The target is the hydrogenase assembly protein HypC.

Target sequence: MCLAIPGVVESVSGDRAVIDITGIRREVSIALVDQVNVGDYLLVHAGCAIAIIDKQEAMETLELLNQLAGNIHA

Starting minibinder, 79 residues: NIEEFKRDLEEELRMFRSIVSLLLERGLRDLALEFARKNIDEYSILAEKLEGVSEEKRELVIEYRGFFEEVLREIEASQ

This is the structural model for those sequences.
């Protein structure tokens, strides 16, 4: 899937963060985004966080992905 | 590094084209449009954030956004 799946920040260290994407942990660069905190949702492309989104925005993205998964995998 | 970044963009574009093709085969044009527009918006955000950070990466993002825009035009023309 080329659509960025929101990941939840589990830890922050310098310009890197570990995020959880549906149970899979991944380290990404947060150098391009200010004030990343544990619990934030991040959109990522090419290993770079591009935005902090709130929970509502994350749910909208996940709803789109659910529609894709339901229509593709069903 | 820049070569790895470009490979990531190429993979994203390839996956994007495959997903759009499948969605159109299934008659899911509205989902294909929404998917394409969202990816283009996100690439625009990434390009903006790379300004003054890495012009080489920014130029690649803009180039690959253009390929996504071509696909969007194809979806729009499909119906």
């Amino acid at each position: 899937m080329c659509l960025a799946i929101p990941g939840v920040v589990e830890s922050v260290s310098g310009d890197r963060a570990v995020i959880d994407i549906t149970g899979i942990r991944r380290e990404v660069s947060i150098a391009l985004v200010d004030q990343v905190n544990v619990g934030d949702y991040l959109l990522v492309h090419a290993g770079c966080a591009i935005a902090i989104i709130d929970k509502q925005e994350a749910m909208e993205t996940l709803e789109l992905l659910n529609q894709l998964a339901g229509n593709i995998h069903a | 590094n820049i070569e790895e970044f470009k490979r990531d963009l190429e993979e994203e574009l390839r996956m994007f084209r495959s997903i759009v093709s499948l969605l159109l085969e299934r008659g899911l044009r509205d989902l294909a449009l929404e998917f394409a527009r969202k990816n283009i918006d996100e690439y625009s955000i990434l390009a903006e954030k790379l300004e003054g950070v890495s012009e080489e990466k920014r130029e690649l993002v803009i180039e690959y956004r253009g390929f996504f825009e071509e696909v969007l035009r194809e979806i729009e023309a499909s119906q």

All structures and binding outcomes described here come from prediction, and none has been measured.

The first step, E42D in the binder's second helix, leaves predicted affinity about the same. E42 hydrogen-bonds to target H45 and lies against target H45 and I50. The shorter aspartate preserves these interactions and also meets target L43, so either acid seems able to partner the histidine. The starting design remains the incumbent, the best design so far, on which the next mutation is made.

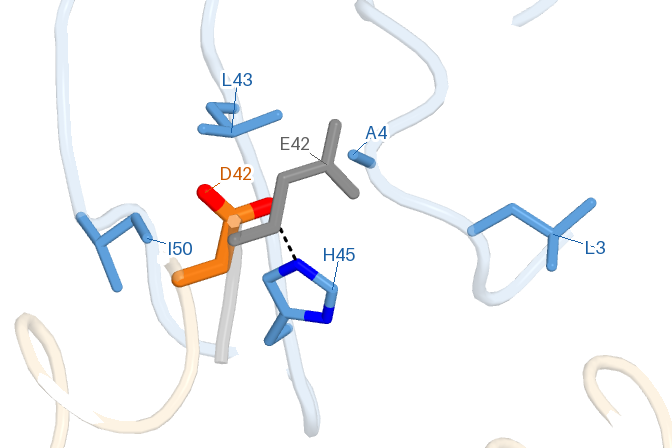
Binder mutation E42D, with the old side chain in gray, the new one in orange, and target residues including L43, H45 and I50 in blue. In every panel, a dashed line is a polar contact in that particular model; the description keeps to bonds found in a majority of the models.

With L31K, also in helix 2, the design is predicted to bind far better. L31 only grazes L64, on a target helix, whereas K31 packs against it. Lysine's long hydrocarbon stem may reach the target leucine while leaving its charged tip in water, although this modest change in contact may not account for the whole gain. The K31 design becomes the incumbent.

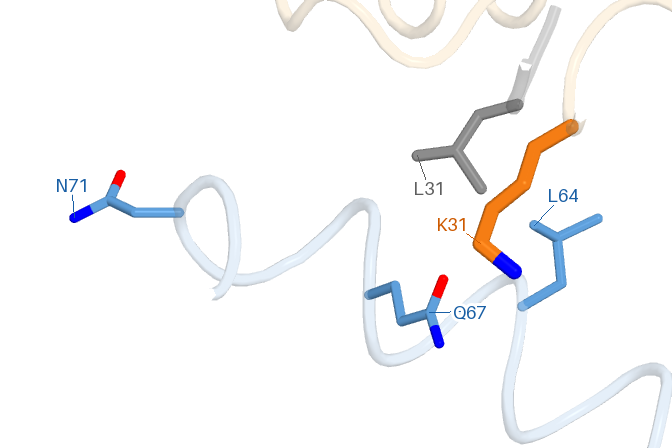
Binder mutation L31K with target L64, Q67 and N71.

L22A, in helix 1, has little effect on expected affinity and is not kept. Leucine and alanine both make only marginal contact with target L68, so trimming the side chain appears to give up little useful packing.

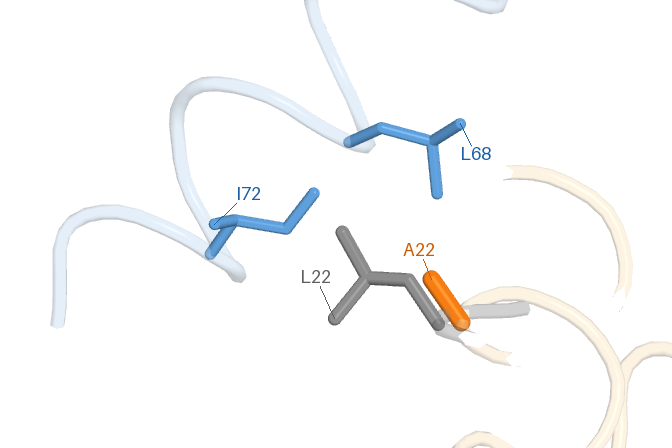
Binder mutation L22A with target L68 and I72.

The helix 2 variant I45L is predicted to bind about as well as the incumbent. I45 rests on I50 in a target strand, while leucine, which branches farther from the backbone, only brushes it. Close packing at this spot therefore seems dispensable. I45 stays.

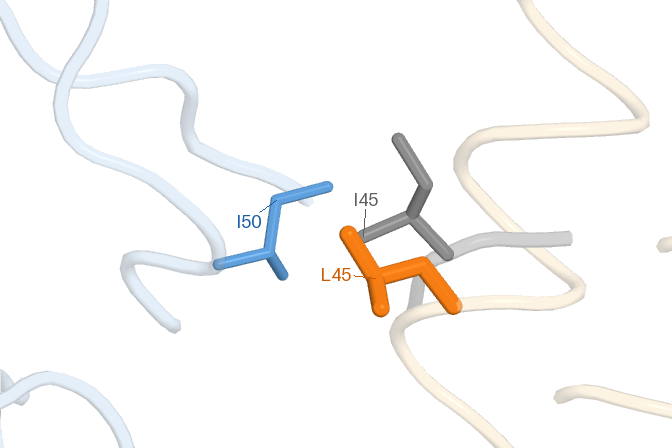
Binder mutation I45L beside target I50.

K38S, in the middle of helix 2, is expected to reduce affinity. K38 lightly touches target L43 and T61, whereas serine hydrogen-bonds to the backbone of target M1. Elsewhere, binder K49 gains a hydrogen bond to the backbone of target L32, and binder M15 loses its packing against target L3. The new polar contacts may not make up for the lost hydrophobic one, and K38 is retained.

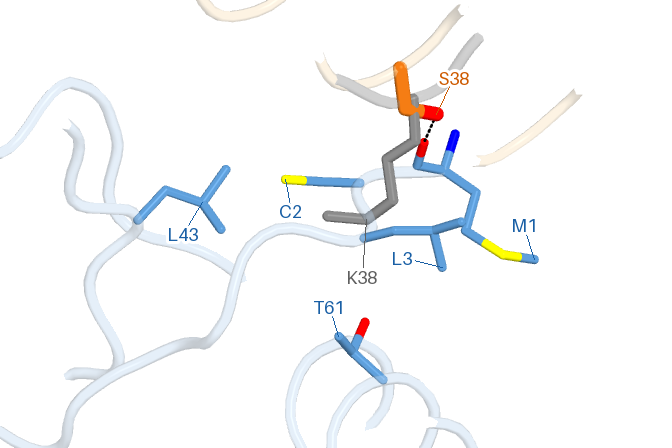
Binder mutation K38S with target M1, L3, L43 and T61.

The next step, K31H, returns to position 31 and yields a design predicted to bind far worse. The lysine's packing against target L64 dwindles to a glancing contact, although binder K49 again gains a hydrogen bond to the backbone of target L32. Both histidine and the original leucine fall short of the target, suggesting that lysine's reach and flexibility matter here. The incumbent keeps K31.

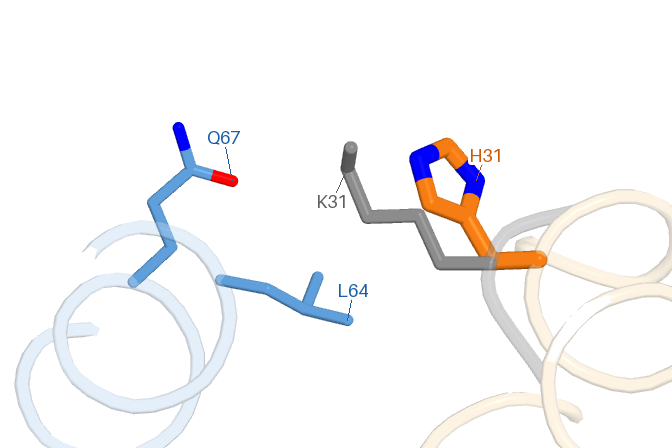
Binder mutation K31H with target L64 and Q67.

In helix 1, L23F is expected to enhance affinity. L23 contacts target L68, and the larger phenylalanine spans both L68 and L64, which lie a turn apart on the target helix. A broad nonpolar ring plausibly covers this leucine surface more fully. F23 joins K31 in the incumbent.

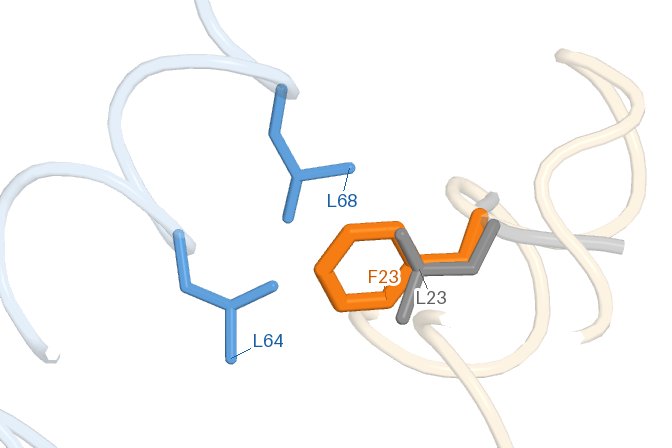
Binder mutation L23F with target L64 and L68.

I45Y, in helix 2, is expected to reduce affinity sharply. Tyrosine lies against target I50 as isoleucine does, but binder K49, a turn along the helix, loses its own contact with I50. Since leucine is tolerated at position 45, the ring's bulk or its polar hydroxyl may be the difficulty, though the contacts do not explain so large a drop. The mutation is discarded.

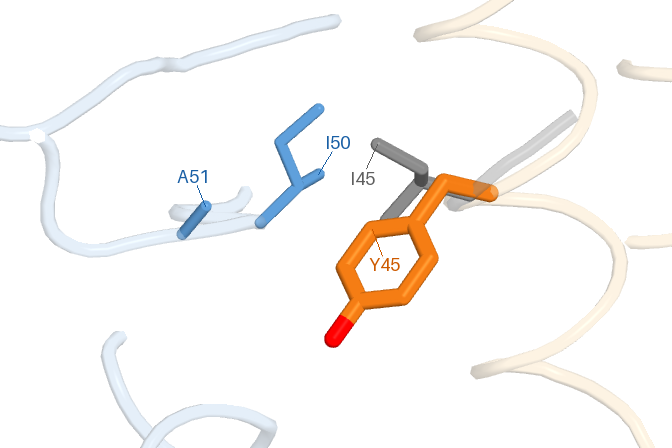
Binder mutation I45Y with target I50 and A51.

The design carrying M15W in helix 1 is predicted to bind worse. Both methionine and tryptophan sit against M1 and L3 in the target's N-terminal loop, and binder K49 gains a hydrogen bond to the backbone of target L32. No lost contact accounts for the result, but the rigid indole may fit the loop less comfortably than a flexible chain. M15 remains.

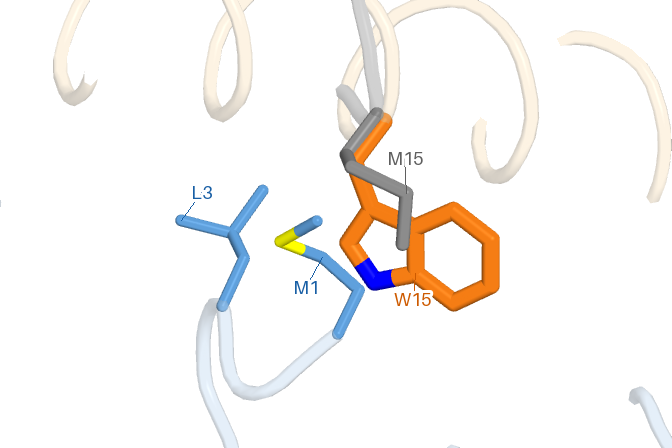
Binder mutation M15W with target M1 and L3.

Shortening an acid in helix 1 with E12D is expected to reduce affinity greatly. E12 packs against target L3 and H45 and hydrogen-bonds to both H45 and the backbone of target A46. Aspartate keeps only the backbone bond, and binder F35 also loses contact with target L65. The charge is unchanged, so reach is the likely issue: the same shortening that preserves the bond to target H45 at binder position 42 breaks it here. E12 is retained.

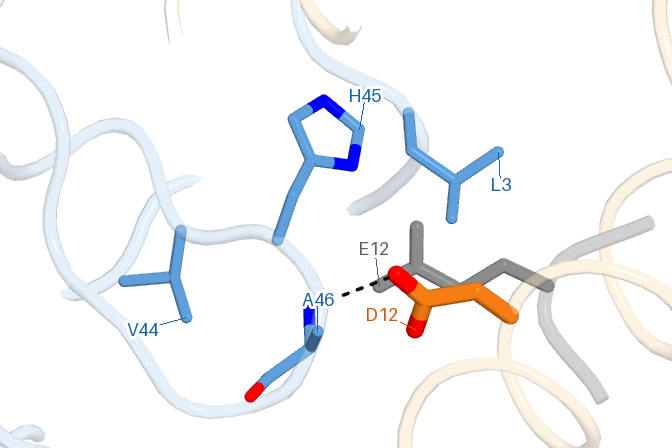
Binder mutation E12D with target L3, H45 and A46.

With F16M, a turn farther along helix 1, the design is predicted to bind worse. The phenylalanine ring leans on target L3, which methionine scarcely reaches. A flat, rigid hydrophobe may fill this space better than a slender chain, and the incumbent keeps F16.

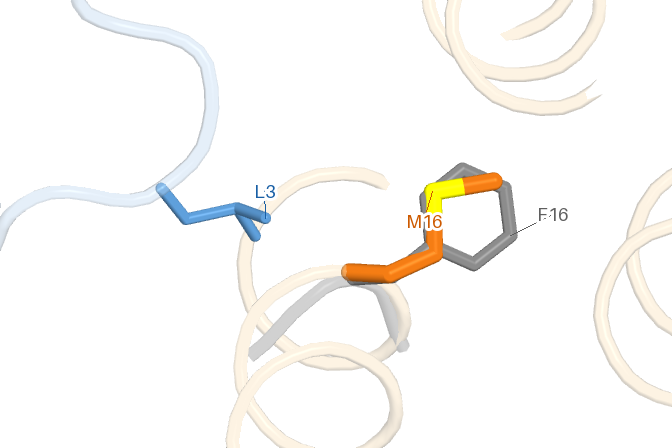
Binder mutation F16M beside target L3.

M15L, another substitution at position 15, is expected to reduce affinity. Leucine keeps methionine's contacts with target M1 and L3, so these offer no explanation. Taken with the tryptophan result, the outcome suggests that an unbranched, adaptable side chain suits this site and that hydrophobicity alone is insufficient. The mutation is not carried forward.

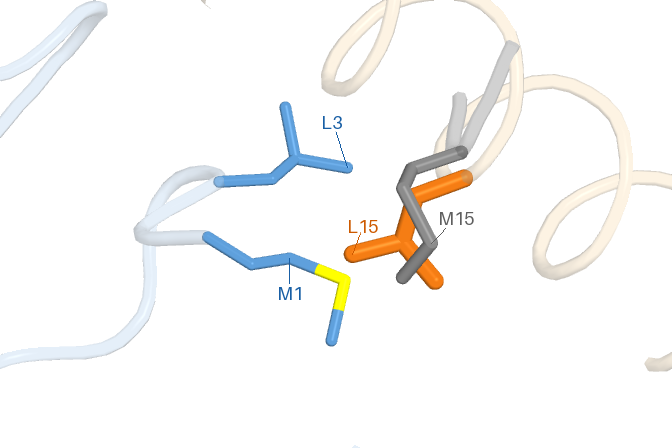
Binder mutation M15L with target M1 and L3.

L46F, in helix 2, gives a design predicted to bind better. L46 packs only against target I50. Phenylalanine holds that contact and extends to target L32, H45, A46 and C48, apparently filling a largely nonpolar patch formed by strands and loops. Binder E42 stops packing against target H45 and I50, and binder K49 against I50, but the ring's wider coverage seems to outweigh these losses. F46 enters the incumbent alongside F23 and K31.

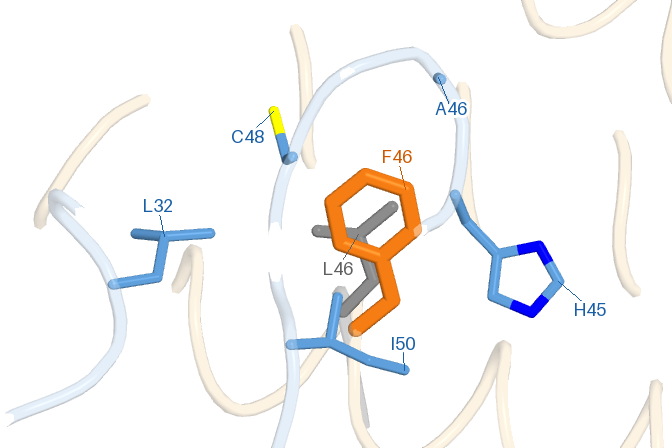
Binder mutation L46F with target L32, H45, A46, C48 and I50.

N39M, in the same helix, is expected to enhance affinity. The short, polar asparagine only skims target L3 and H45, while methionine settles against both. Binder I19 also gains contact with target L3. A longer nonpolar side chain probably helps enclose this leucine between the binder's helices. M39 is carried forward.

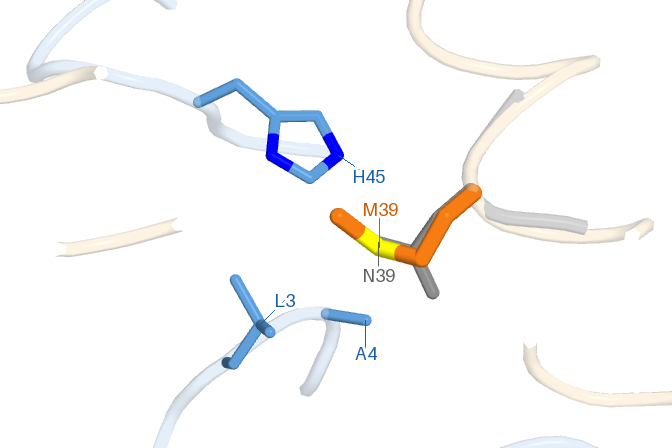
Binder mutation N39M with target L3, A4 and H45.

The helix 1 variant F16H is predicted to bind far worse. In the current incumbent F16 touches target L3 only lightly, and histidine trades this for faint contacts with target A4 and H45. Binder M39 gains packing against target A4, but binder E12, I19 and R26 lose theirs against target L3, M1 and L68, respectively. These scattered losses, together with the methionine result, suggest that the large nonpolar ring helps seat helix 1 even when its direct contact is slight. F16 stays.

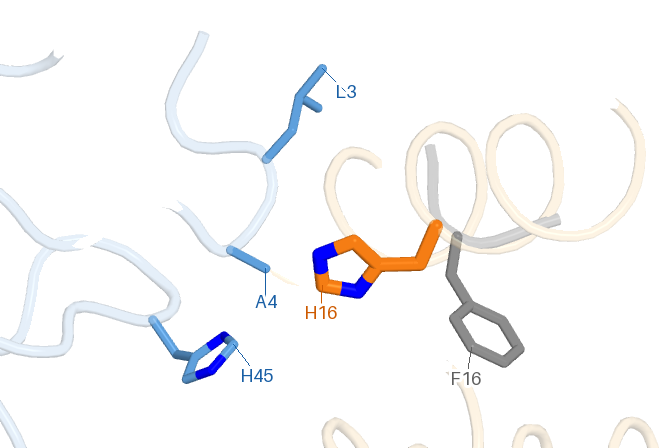
Binder mutation F16H with target L3, A4 and H45.

L22D, which places a charge in helix 1, leaves predicted binding essentially unchanged. L22 now lies against target L68, and aspartate does the same. As alanine is also tolerated, this position appears to be a permissive one at the rim of the interface. The incumbent stands.

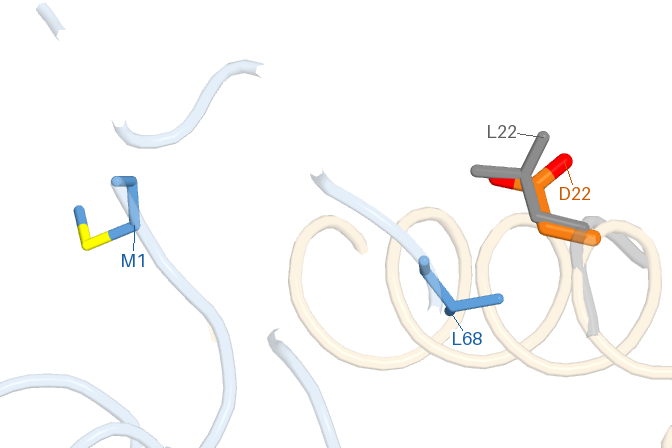
Binder mutation L22D with target M1 and L68.

The best design overall combines L23F, L31K, N39M and L46F. It is predicted to bind far better than the starting design, and its interface is modelled with confidence.

Final sequence: NIEEFKRDLEEELRMFRSIVSLFLERGLRDKALEFARKMIDEYSIFAEKLEGVSEEKRELVIEYRGFFEEVLREIEASQ

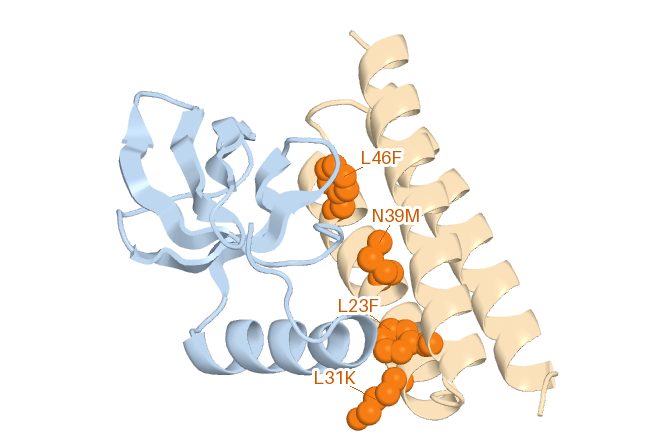
The final complex, with HypC in pale blue, the binder in pale orange, and the side chains changed by L23F, L31K, N39M and L46F as orange spheres.

Against HypC, the predictions favor a binder that hydrogen-bonds to target H45 and covers the surrounding nonpolar surfaces with well-fitted side chains. Binder E12 and E42 supply the hydrogen bonds. Position 12 needs glutamate's length to reach both H45 and the A46 backbone of the target, whereas position 42 accepts either acid. Beside them, phenylalanine is preferred at binder position 46, where it covers the patch from target L32 to H45 and I50.

Around target L3, the predictions favor flexible methionines at binder positions 15 and 39 and phenylalanine at 16, with the untested I19 and F35 adding further packing. The target helix bearing L64 and L68 is best met by an aromatic ring at binder position 23 and a long lysine at 31. Lysine is also preferred to serine at position 38, where it hydrogen-bonds to target T61 in the final model.

Binder position 22 tolerates a small or acidic residue, and position 45 takes either isoleucine or leucine. The changes the predictions advise against are shortening E12, replacing M15 with leucine or tryptophan, exchanging F16 for methionine or histidine, and placing histidine at 31 or tyrosine at 45. Added bulk is favored where it reaches more of the target's nonpolar surface, as at positions 23, 39 and 46, and disfavored where it only repeats existing contacts, as at 15 and 45.